# A nanobody against the aromatic face of a DUF2141 protein

A phenylalanine on a strand of the DUF2141 domain-containing protein from *Parvularcula marina* offers its ring to both CDR1 and CDR2 of the starting nanobody. Around it lie more aromatic and aliphatic side chains, bordered by loops.

Target sequence: MLGACASSGAAETLTMDEGRDDGLADLTIEMSVEILEGDVRVILFKGADAYNGGKPLAQGVKPAAAMLTFSVEGIEPGEYGIKAFHDVNGNGELDTNVLGIPNEPFAFSNNAPANFGPAKWEDAAFTVSAPATLHKMEIK

Starting nanobody: EVQLVESGGGLVQAGGSLRLSCAASGSLFNYLAIGWYRQAPGKQRVVVASIILTEMELYSNSVKGRFTISRDNAKNTVYLQMNSLKPEDTAVYYCWLIYGGKNHYWGQGTQVTVSS

This is the structural model for those sequences.
């Protein structure tokens, strides 16, 4: 047992972990953030249909910091899109007036432009490849 | 040209329900955000509920659990289902959206009056 385990990177049989040998990918989204107040929300979409009005694959929220990391493990390789919103006030549950409102920053994968609504899929789509993919983007 | 047309306002007794509609001139996927504000007599216009990036539904704390924002993409229409209405919900309700950049658009408003 012991000797075989030692080398086996058996660890890497992955058949014991989460089936990493199944061709899945771990995605890390690294986001640089200009305004260091409030919360940053990200939404991950698998494929064009999901991005253009379908169901998101995953969502995450973190307090703003100069560099944020969002991780999604064990997803299928393929094309993905990210939409992000910076709630600068951080008070989306305020009883009063402000819900993360008109002048709040928006961002999309590939830093795709959004002058006429959300960024188009053809500009925002990026490839996730096994075993791991890093996607860098910014929200100003 | 962005156009927003609200409907569905009216007079209702406390505890009752109303459903507001906002028909937009373009596809809802063209907007960064769309939602509802209200203005009570003598008060500032305040946000009620929003759909952001067609995926995030946000509510002011005063309406959470009572109001539901929703959309019908085929009709380019956003709805506000208002349940358990209270007299303090009396206001003119405005549909509102962000098209792109900093361009904000408002409907003309629909009156909601909640009587005790």
């Amino acid at each position: 047992m012991l000797g075989a385990c030692a080398s086996s990177g058996a660890a890497e049989t992955l058949t014991m972990d989460e089936g990493r040998d199944d061709g899945l990918a771990d995605l890390t989204i690294e986001m640089s953030v200009e305004i260091l107040e409030g919360d940053v929300r990200v939404i991950l979409f698998k494929g064009a249909d999901a991005y253009n009005g379908g169901k998101p694959l995953a969502q995450g929220v973190k307090p703003a910091a100069a560099m944020l990391t969002f991780s999604v493990e064990g997803i299928e390789p393929g094309e993905y899109g990210i939409k992000a919103f910076h709630d600068v006030n951080g008070n989306g549950e305020l009883d009063t007036n402000v819900l993360g409102i008109p002048n709040e920053p928006f961002a999309f994968s590939n830093n795709a432009p959004a002058n006429f609504g959300p960024a188009k899929w053809e500009d925002a789509a990026f490839t996730v490849s096994a075993p791991a993919t890093l996607h860098k983007m910014e929200i100003k | 040209e962005v156009q927003l047309v609200e409907s569905g306002g009216g007079l209702v007794q406390a505890g009752g329900s109303l459903r507001l509609s906002c028909a937009a001139s373009g596809s809802l996927f063209n907007y960064l955000a769309i939602g509802w504000y209200r203005q009570a007599p003598g008060k500032q216009r305040v946000v009620v509920a929003s759909i952001i990036l067609t995926e995030m539904e946000l509510y002011s704390n005063s309406v959470k659990g009572r109001f539901t924002i929703s959309r019908d993409n085929a009709k380019n229409t956003v709805y506000l289902q208002m349940n358990s209405l209270k007299p303090e919900d009396t206001a003119v309700y405005y549909c509102w959206l962000i098209y792109g950049g900093k361009n904000h658009y408002w409907g003309q408003g629909t009156q909601v009056t909640v009587s005790s």

That ring is target Phe106. Numbering runs sequentially along each chain and follows no antibody scheme. All structures and outcomes here are computed predictions, with no binding measured. Each design modifies the template, meaning the best design so far.

## CDR2 and the target's strands

What does p.Glu55Val + p.Met56Val do, given that binder Glu55 lies against target Ile43, Phe45 and Pro56, and binder Met56 against target Arg41, Ile43 and Phe85? Predicted binding is stronger, and this design becomes the template. Val55 keeps the same partners, Val56 keeps only Arg41, and binder Leu53 gains target Ile43. Valine plausibly suits the nonpolar patch better than glutamate, though either substitution could be responsible.

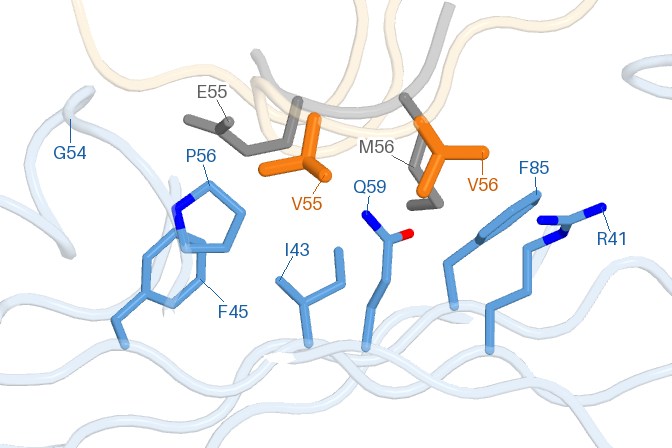
Binder p.Glu55Val + p.Met56Val near target Arg41, Ile43, Phe45 and Pro56, with old side chains gray, new ones orange and target residues blue. These views use one predicted model apiece and draw its polar contacts as dashes; the text follows the consensus of the predictions, so the two can differ.

## The loop around target Phe116

Binder Tyr31 in CDR1 grazes target Pro118, while binder Tyr99 in CDR3 rests on target Phe116 and Gly117. How does p.Tyr31Leu + p.Tyr99Asn fare? It scores below the template. Leu31 still grazes Pro118, Asn99 only brushes Gly117, and CDR2 loses some packing. The cost could come from either position.

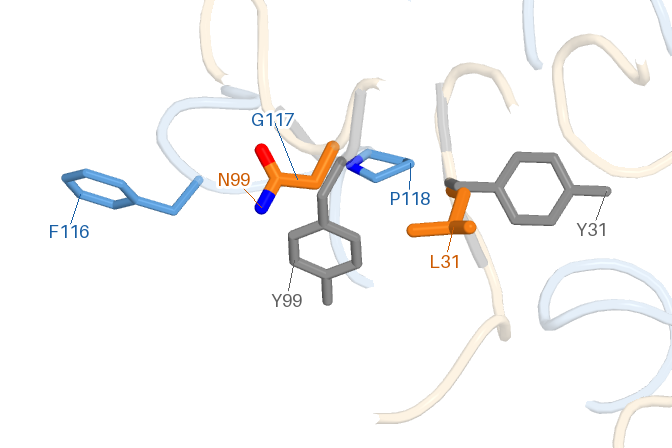
Binder p.Tyr31Leu + p.Tyr99Asn beside target Phe116, Gly117 and Pro118.

What if the same tyrosine on target Phe116 and Gly117 changes alone, through p.Tyr99Arg? The calculation favors this design, and it is carried forward. Arg99 touches both residues only lightly. Binder Phe29 gains target Gly53, while binder Asn30 leaves target Pro118. These contacts do not readily explain the gain.

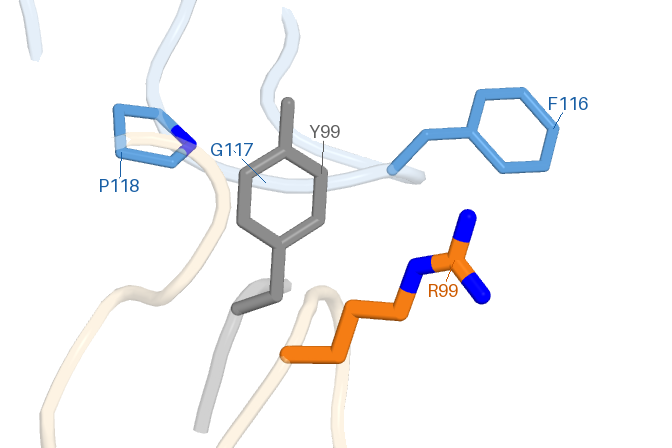
Binder p.Tyr99Arg beside target Phe116, Gly117 and Pro118.

## Target Phe106 and its surroundings

Binder Tyr59 skims target Gly92 and Glu93, and binder Ile98 leans on target Phe106. What follows from p.Tyr59Arg + p.Ile98Val? The design is far less likely to bind, by the model. The nanobody cannot be placed reliably, so there are no new contacts to interpret.

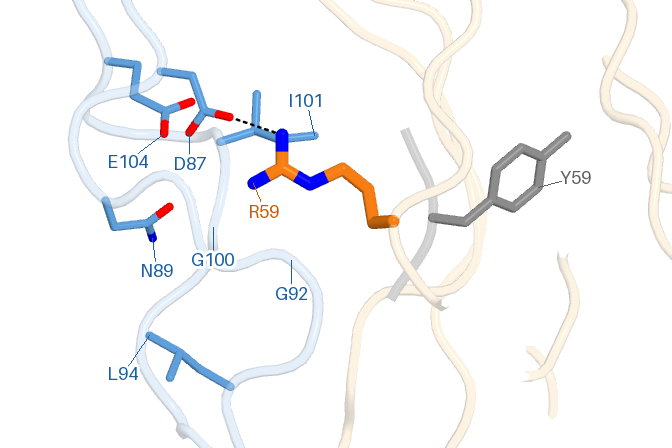
Binder p.Tyr59Arg with target Asp87, Asn89, Gly92 and Leu94.

Binder Leu53 sits among target Ile43, Lys83, Ala84, Phe85, Phe106 and Phe108. How does the model treat p.Tyr31Phe + p.Leu53Tyr, which also alters the light contact with target Pro118? Predicted binding is much weaker. Tyr53 keeps those neighbors and hydrogen-bonds to the Ala84 backbone, but binder Ile52 loses target Phe106. The larger ring may crowd the site, although a contribution from binder Phe31 cannot be excluded.

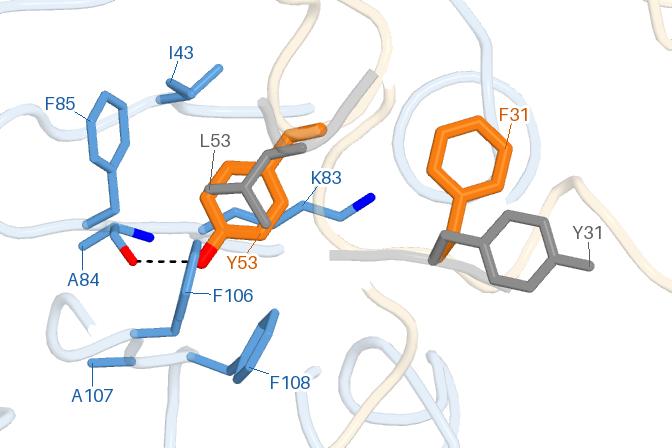
Binder p.Tyr31Phe + p.Leu53Tyr with target Ala84, Phe85, Phe106 and Phe108.

What comes of p.Thr54Gly + p.Ile98Tyr, where binder Thr54 just reaches target Lys83 and binder Ile98 meets target Phe106? The pair is predicted to strengthen binding and joins the template. Gly54 has no lasting contact, and Tyr98 stays on Phe106. Binder Arg99 and Asn103 now settle against target Phe116, and Arg99 forms a backbone-to-backbone hydrogen bond with target Gly117. A better-seated CDR3 may be the reason.

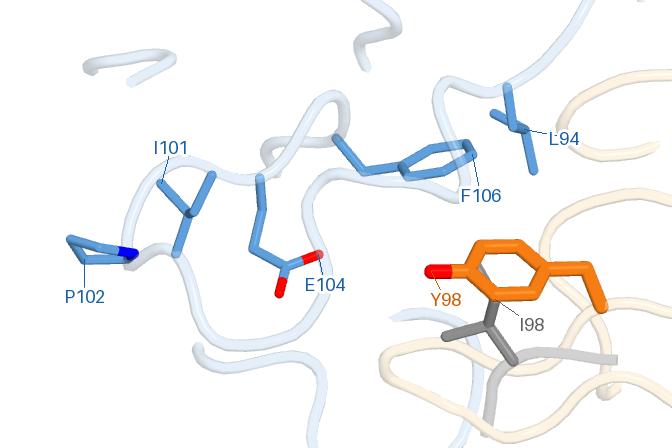
Binder p.Ile98Tyr near target Leu94, Glu104 and Phe106.

Binder Tyr31 has only a glancing contact with target Pro118, so what does p.Tyr31Arg do? The calculation disfavors it. Arg31 touches Pro118 just as lightly, but binder Phe29 loses target Asn52 and binder Tyr98 loses target Phe106. The tyrosine may help position the binding loops indirectly.

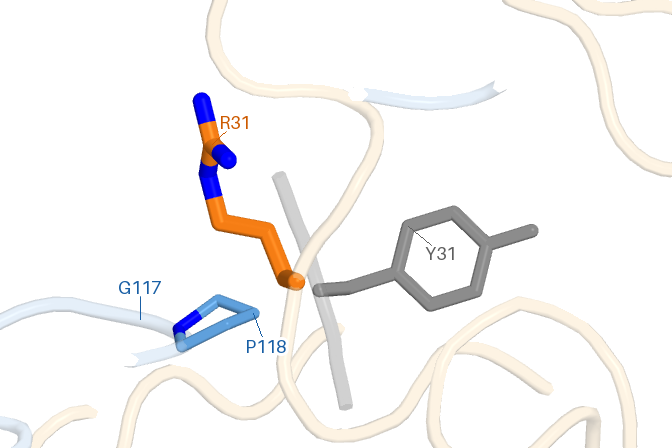
Binder p.Tyr31Arg beside target Gly117 and Pro118.

## Across the hydrophobic face

Binder Val55 covers target Ile43, Phe45 and Pro56, and binder Trp96 contacts target Leu94. What is the effect of p.Val55Asp + p.Trp96Tyr? The design scores far below the template. Asp55 hydrogen-bonds to target Gln59 but leaves Ile43 and Phe45, while Tyr96 has no stable partner. Lost nonpolar packing at either position probably outweighs the new bond.

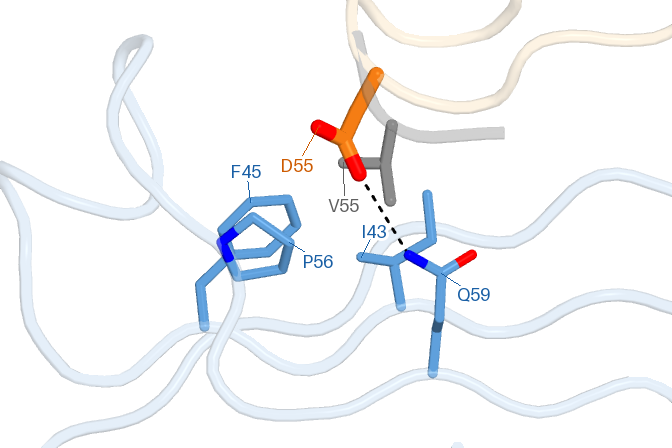
Binder p.Val55Asp near target Ile43, Phe45, Pro56 and Gln59.

How about p.Leu32Trp + p.Lys102Met, when binder Leu32 nestles against target Phe106, Phe108, Gly117 and Pro118, and binder Lys102 has no regular contact? This is predicted to weaken binding greatly. Trp32 adds target Ala114 and Met102 stays free, but the nanobody shifts, and its Leu53 loses target Ile43, Ala84 and Phe85. The bulky indole may lever CDR2 out of place.

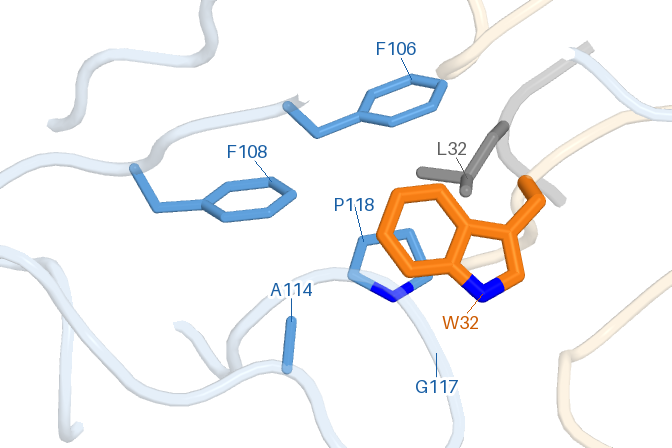
Binder p.Leu32Trp among target Phe106, Phe108, Ala114 and Pro118.

Binder Ile52 touches target Phe85 and Phe106, sharing the latter with binder Tyr98. Where does p.Ile52Val + p.Tyr98Trp land? It scores below the template. Val52 retains both rings, and Trp98 adds target Ile101 and Pro102. The broader contact leaves the decline unexplained.

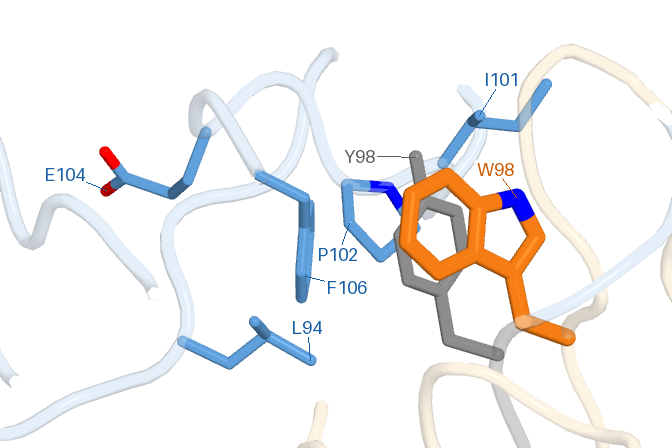
Binder p.Tyr98Trp near target Ile101, Pro102 and Phe106.

## The flanking loops and the core between them

What happens with p.Leu28Ile + p.Phe29Ser, given that binder Leu28 has no steady partner and binder Phe29 lies on target Asn52 and Gly53? Predicted binding is essentially unchanged, and the template stays. Ser29 only brushes Asn52, and binder Tyr98 loses target Phe106. The ring at binder position 29 appears dispensable.

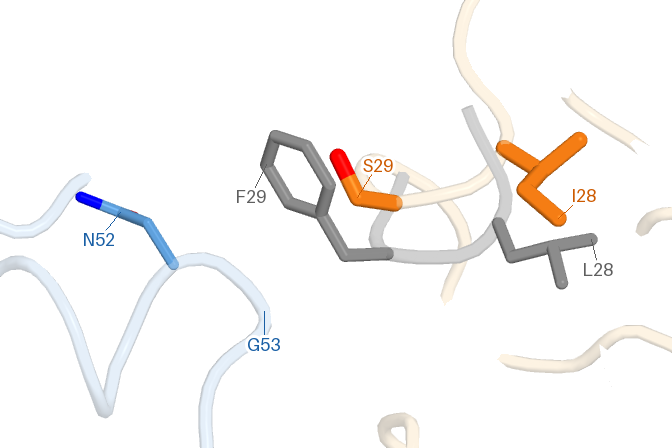
Binder p.Leu28Ile + p.Phe29Ser beside target Asn52 and Gly53.

With binder Leu53 in its pocket on the target's strands and binder Tyr98 on target Phe106, how does p.Leu53Ile + p.Tyr98Leu compare? It is disfavored by the calculation. Ile53 lacks the contacts with target Phe85 and Phe108. Leu98 keeps Phe106, but binder Arg99 and Asn103 lose their packing against target Phe116. Either isoleucine's earlier branch point or the missing ring could loosen the fit.

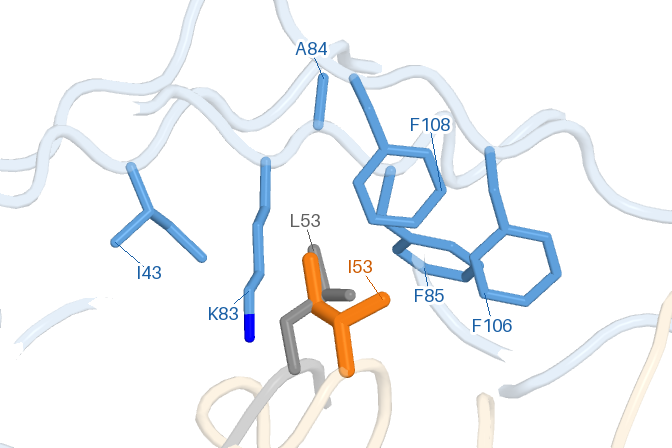
Binder p.Leu53Ile among target Ile43, Phe85, Phe106 and Phe108.

Does p.Lys102Gly matter, at a binder position with no sustained target contact? The design scores about level with the template and is not kept. Gly102 grazes target Gly100 and Glu104, binder Tyr98 hydrogen-bonds to that glutamate, and binder Trp96 reaches target Thr96. Binder Asn103 leaves target Phe116, perhaps offsetting these gains.

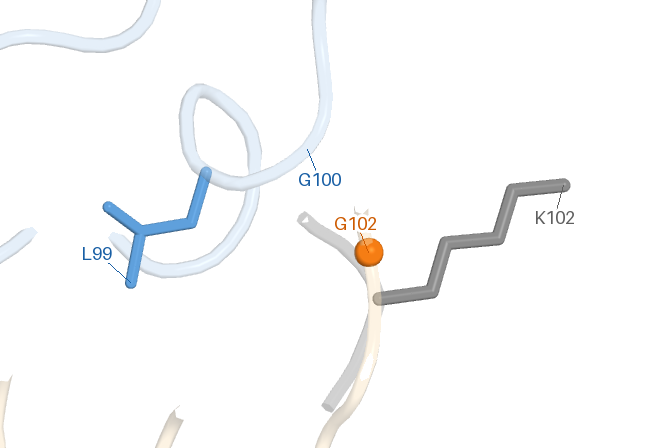
Binder p.Lys102Gly near target Leu99 and Gly100.

What does p.Tyr31Phe + p.Leu32Ser do, where both binder residues meet target Pro118 and Leu32 also meets target Phe106, Phe108 and Gly117? Predicted binding is weaker. Phe31 still skims Pro118, but Ser32 retains only Phe106. Serine is probably too small and polar for this space, though its effect is not isolated.

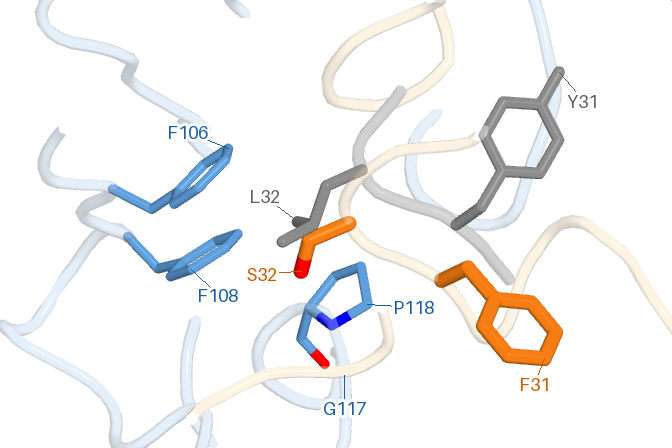
Binder p.Tyr31Phe + p.Leu32Ser with target Phe106, Phe108, Gly117 and Pro118.

What results from p.Phe29Ser + p.Lys102Gly, which removes the binder's ring from target Asn52 and Gly53 along with its unengaged lysine? The design is more likely to bind, by the model, and becomes the template. Both new residues touch the target only lightly. Hydrogen bonds join binder Tyr98 to target Glu104 and the binder Asn61 backbone to target Glu93, while binder Trp96 gains target Thr96. Each substitution appears earlier in a neutral design, so together they may let the nanobody settle differently.

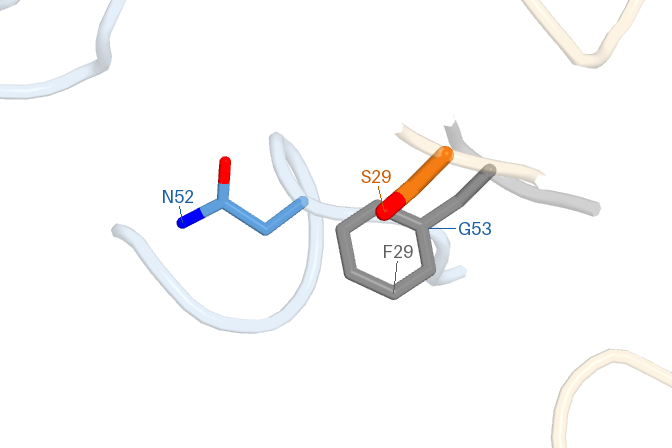
Binder p.Phe29Ser beside target Asn52 and Gly53.

Binder Leu32 lies between target Phe106, Phe108, Gly117 and Pro118, and binder Leu58 spans target Phe85, Gly92, Glu93 and Leu94. How is p.Leu32Arg + p.Leu58Tyr judged? It is predicted to weaken binding. Arg32 makes a salt bridge with target Glu104 and hydrogen bonds to the target backbone, but gives up Phe108 and Pro118. Tyr58 keeps only Gly92. The polar gains apparently do not repay the lost packing.

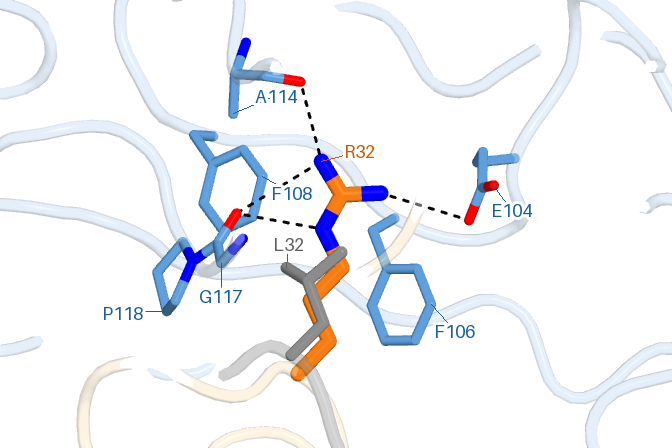
Binder p.Leu32Arg among target Glu104, Phe106, Ala114 and Gly117.

Binder Ser29 lightly touches target Asn52, Gly53 and Pro118, so what does p.Ser29Thr change? The design scores above the template and replaces it. Thr29 makes the same faint contacts, which leaves the reason open. Its branched side chain might steady CDR1.

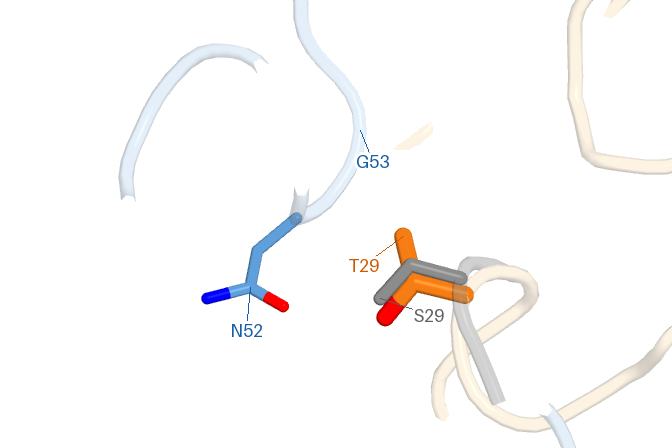
Binder p.Ser29Thr beside target Asn52 and Gly53.

## The whole interface

The best design carries p.Phe29Thr + p.Thr54Gly + p.Glu55Val + p.Met56Val + p.Ile98Tyr + p.Tyr99Arg + p.Lys102Gly. It scores far above the starting nanobody, and its interface is predicted with confidence.

Final sequence: EVQLVESGGGLVQAGGSLRLSCAASGSLTNYLAIGWYRQAPGKQRVVVASIILGVVELYSNSVKGRFTISRDNAKNTVYLQMNSLKPEDTAVYYCWLYRGGGNHYWGQGTQVTVSS

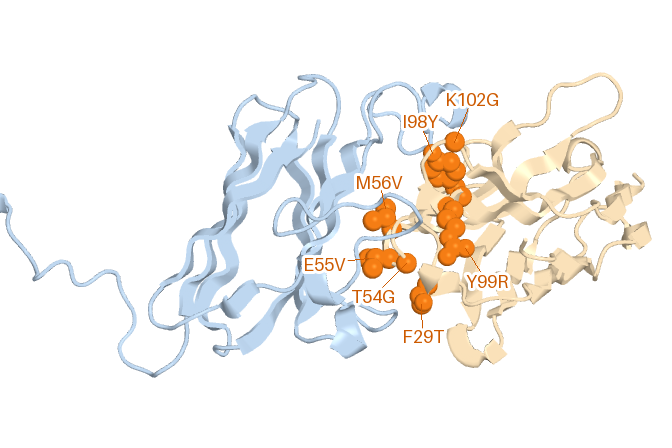
The final complex, with the target pale blue, the binder pale orange and side chains that differ from the start as orange spheres.

The predictions favor medium-sized aliphatic side chains over the target's aromatic face. Binder Leu32, Ile52 and Leu53 surround target Phe106, binder Leu58 covers target Phe85 and Leu94, and binder Val55 meets target Ile43, Phe45 and Pro56.

Along the target's loops, they favor packing combined with hydrogen bonds. Binder Trp96 rests on target Leu94, Thr96 and Leu99. Binder Tyr98 bonds to target Glu104 and the Gly100 backbone, and binder Arg99 lies against target Phe116 while pairing backbones with target Gly117. At the binder's edges, the favored design has small residues at 29, 54 and 102 and keeps Tyr31.

The calculation disfavors designs with large rings at binder positions 32, 53 or 58, serine or arginine at 32, aspartate at 55, or arginine at 31. Most of these come from paired substitutions, so individual blame is uncertain. The recurring pattern is that the predictions favor preserving the snug nonpolar core over trading it for a new hydrogen bond or salt bridge.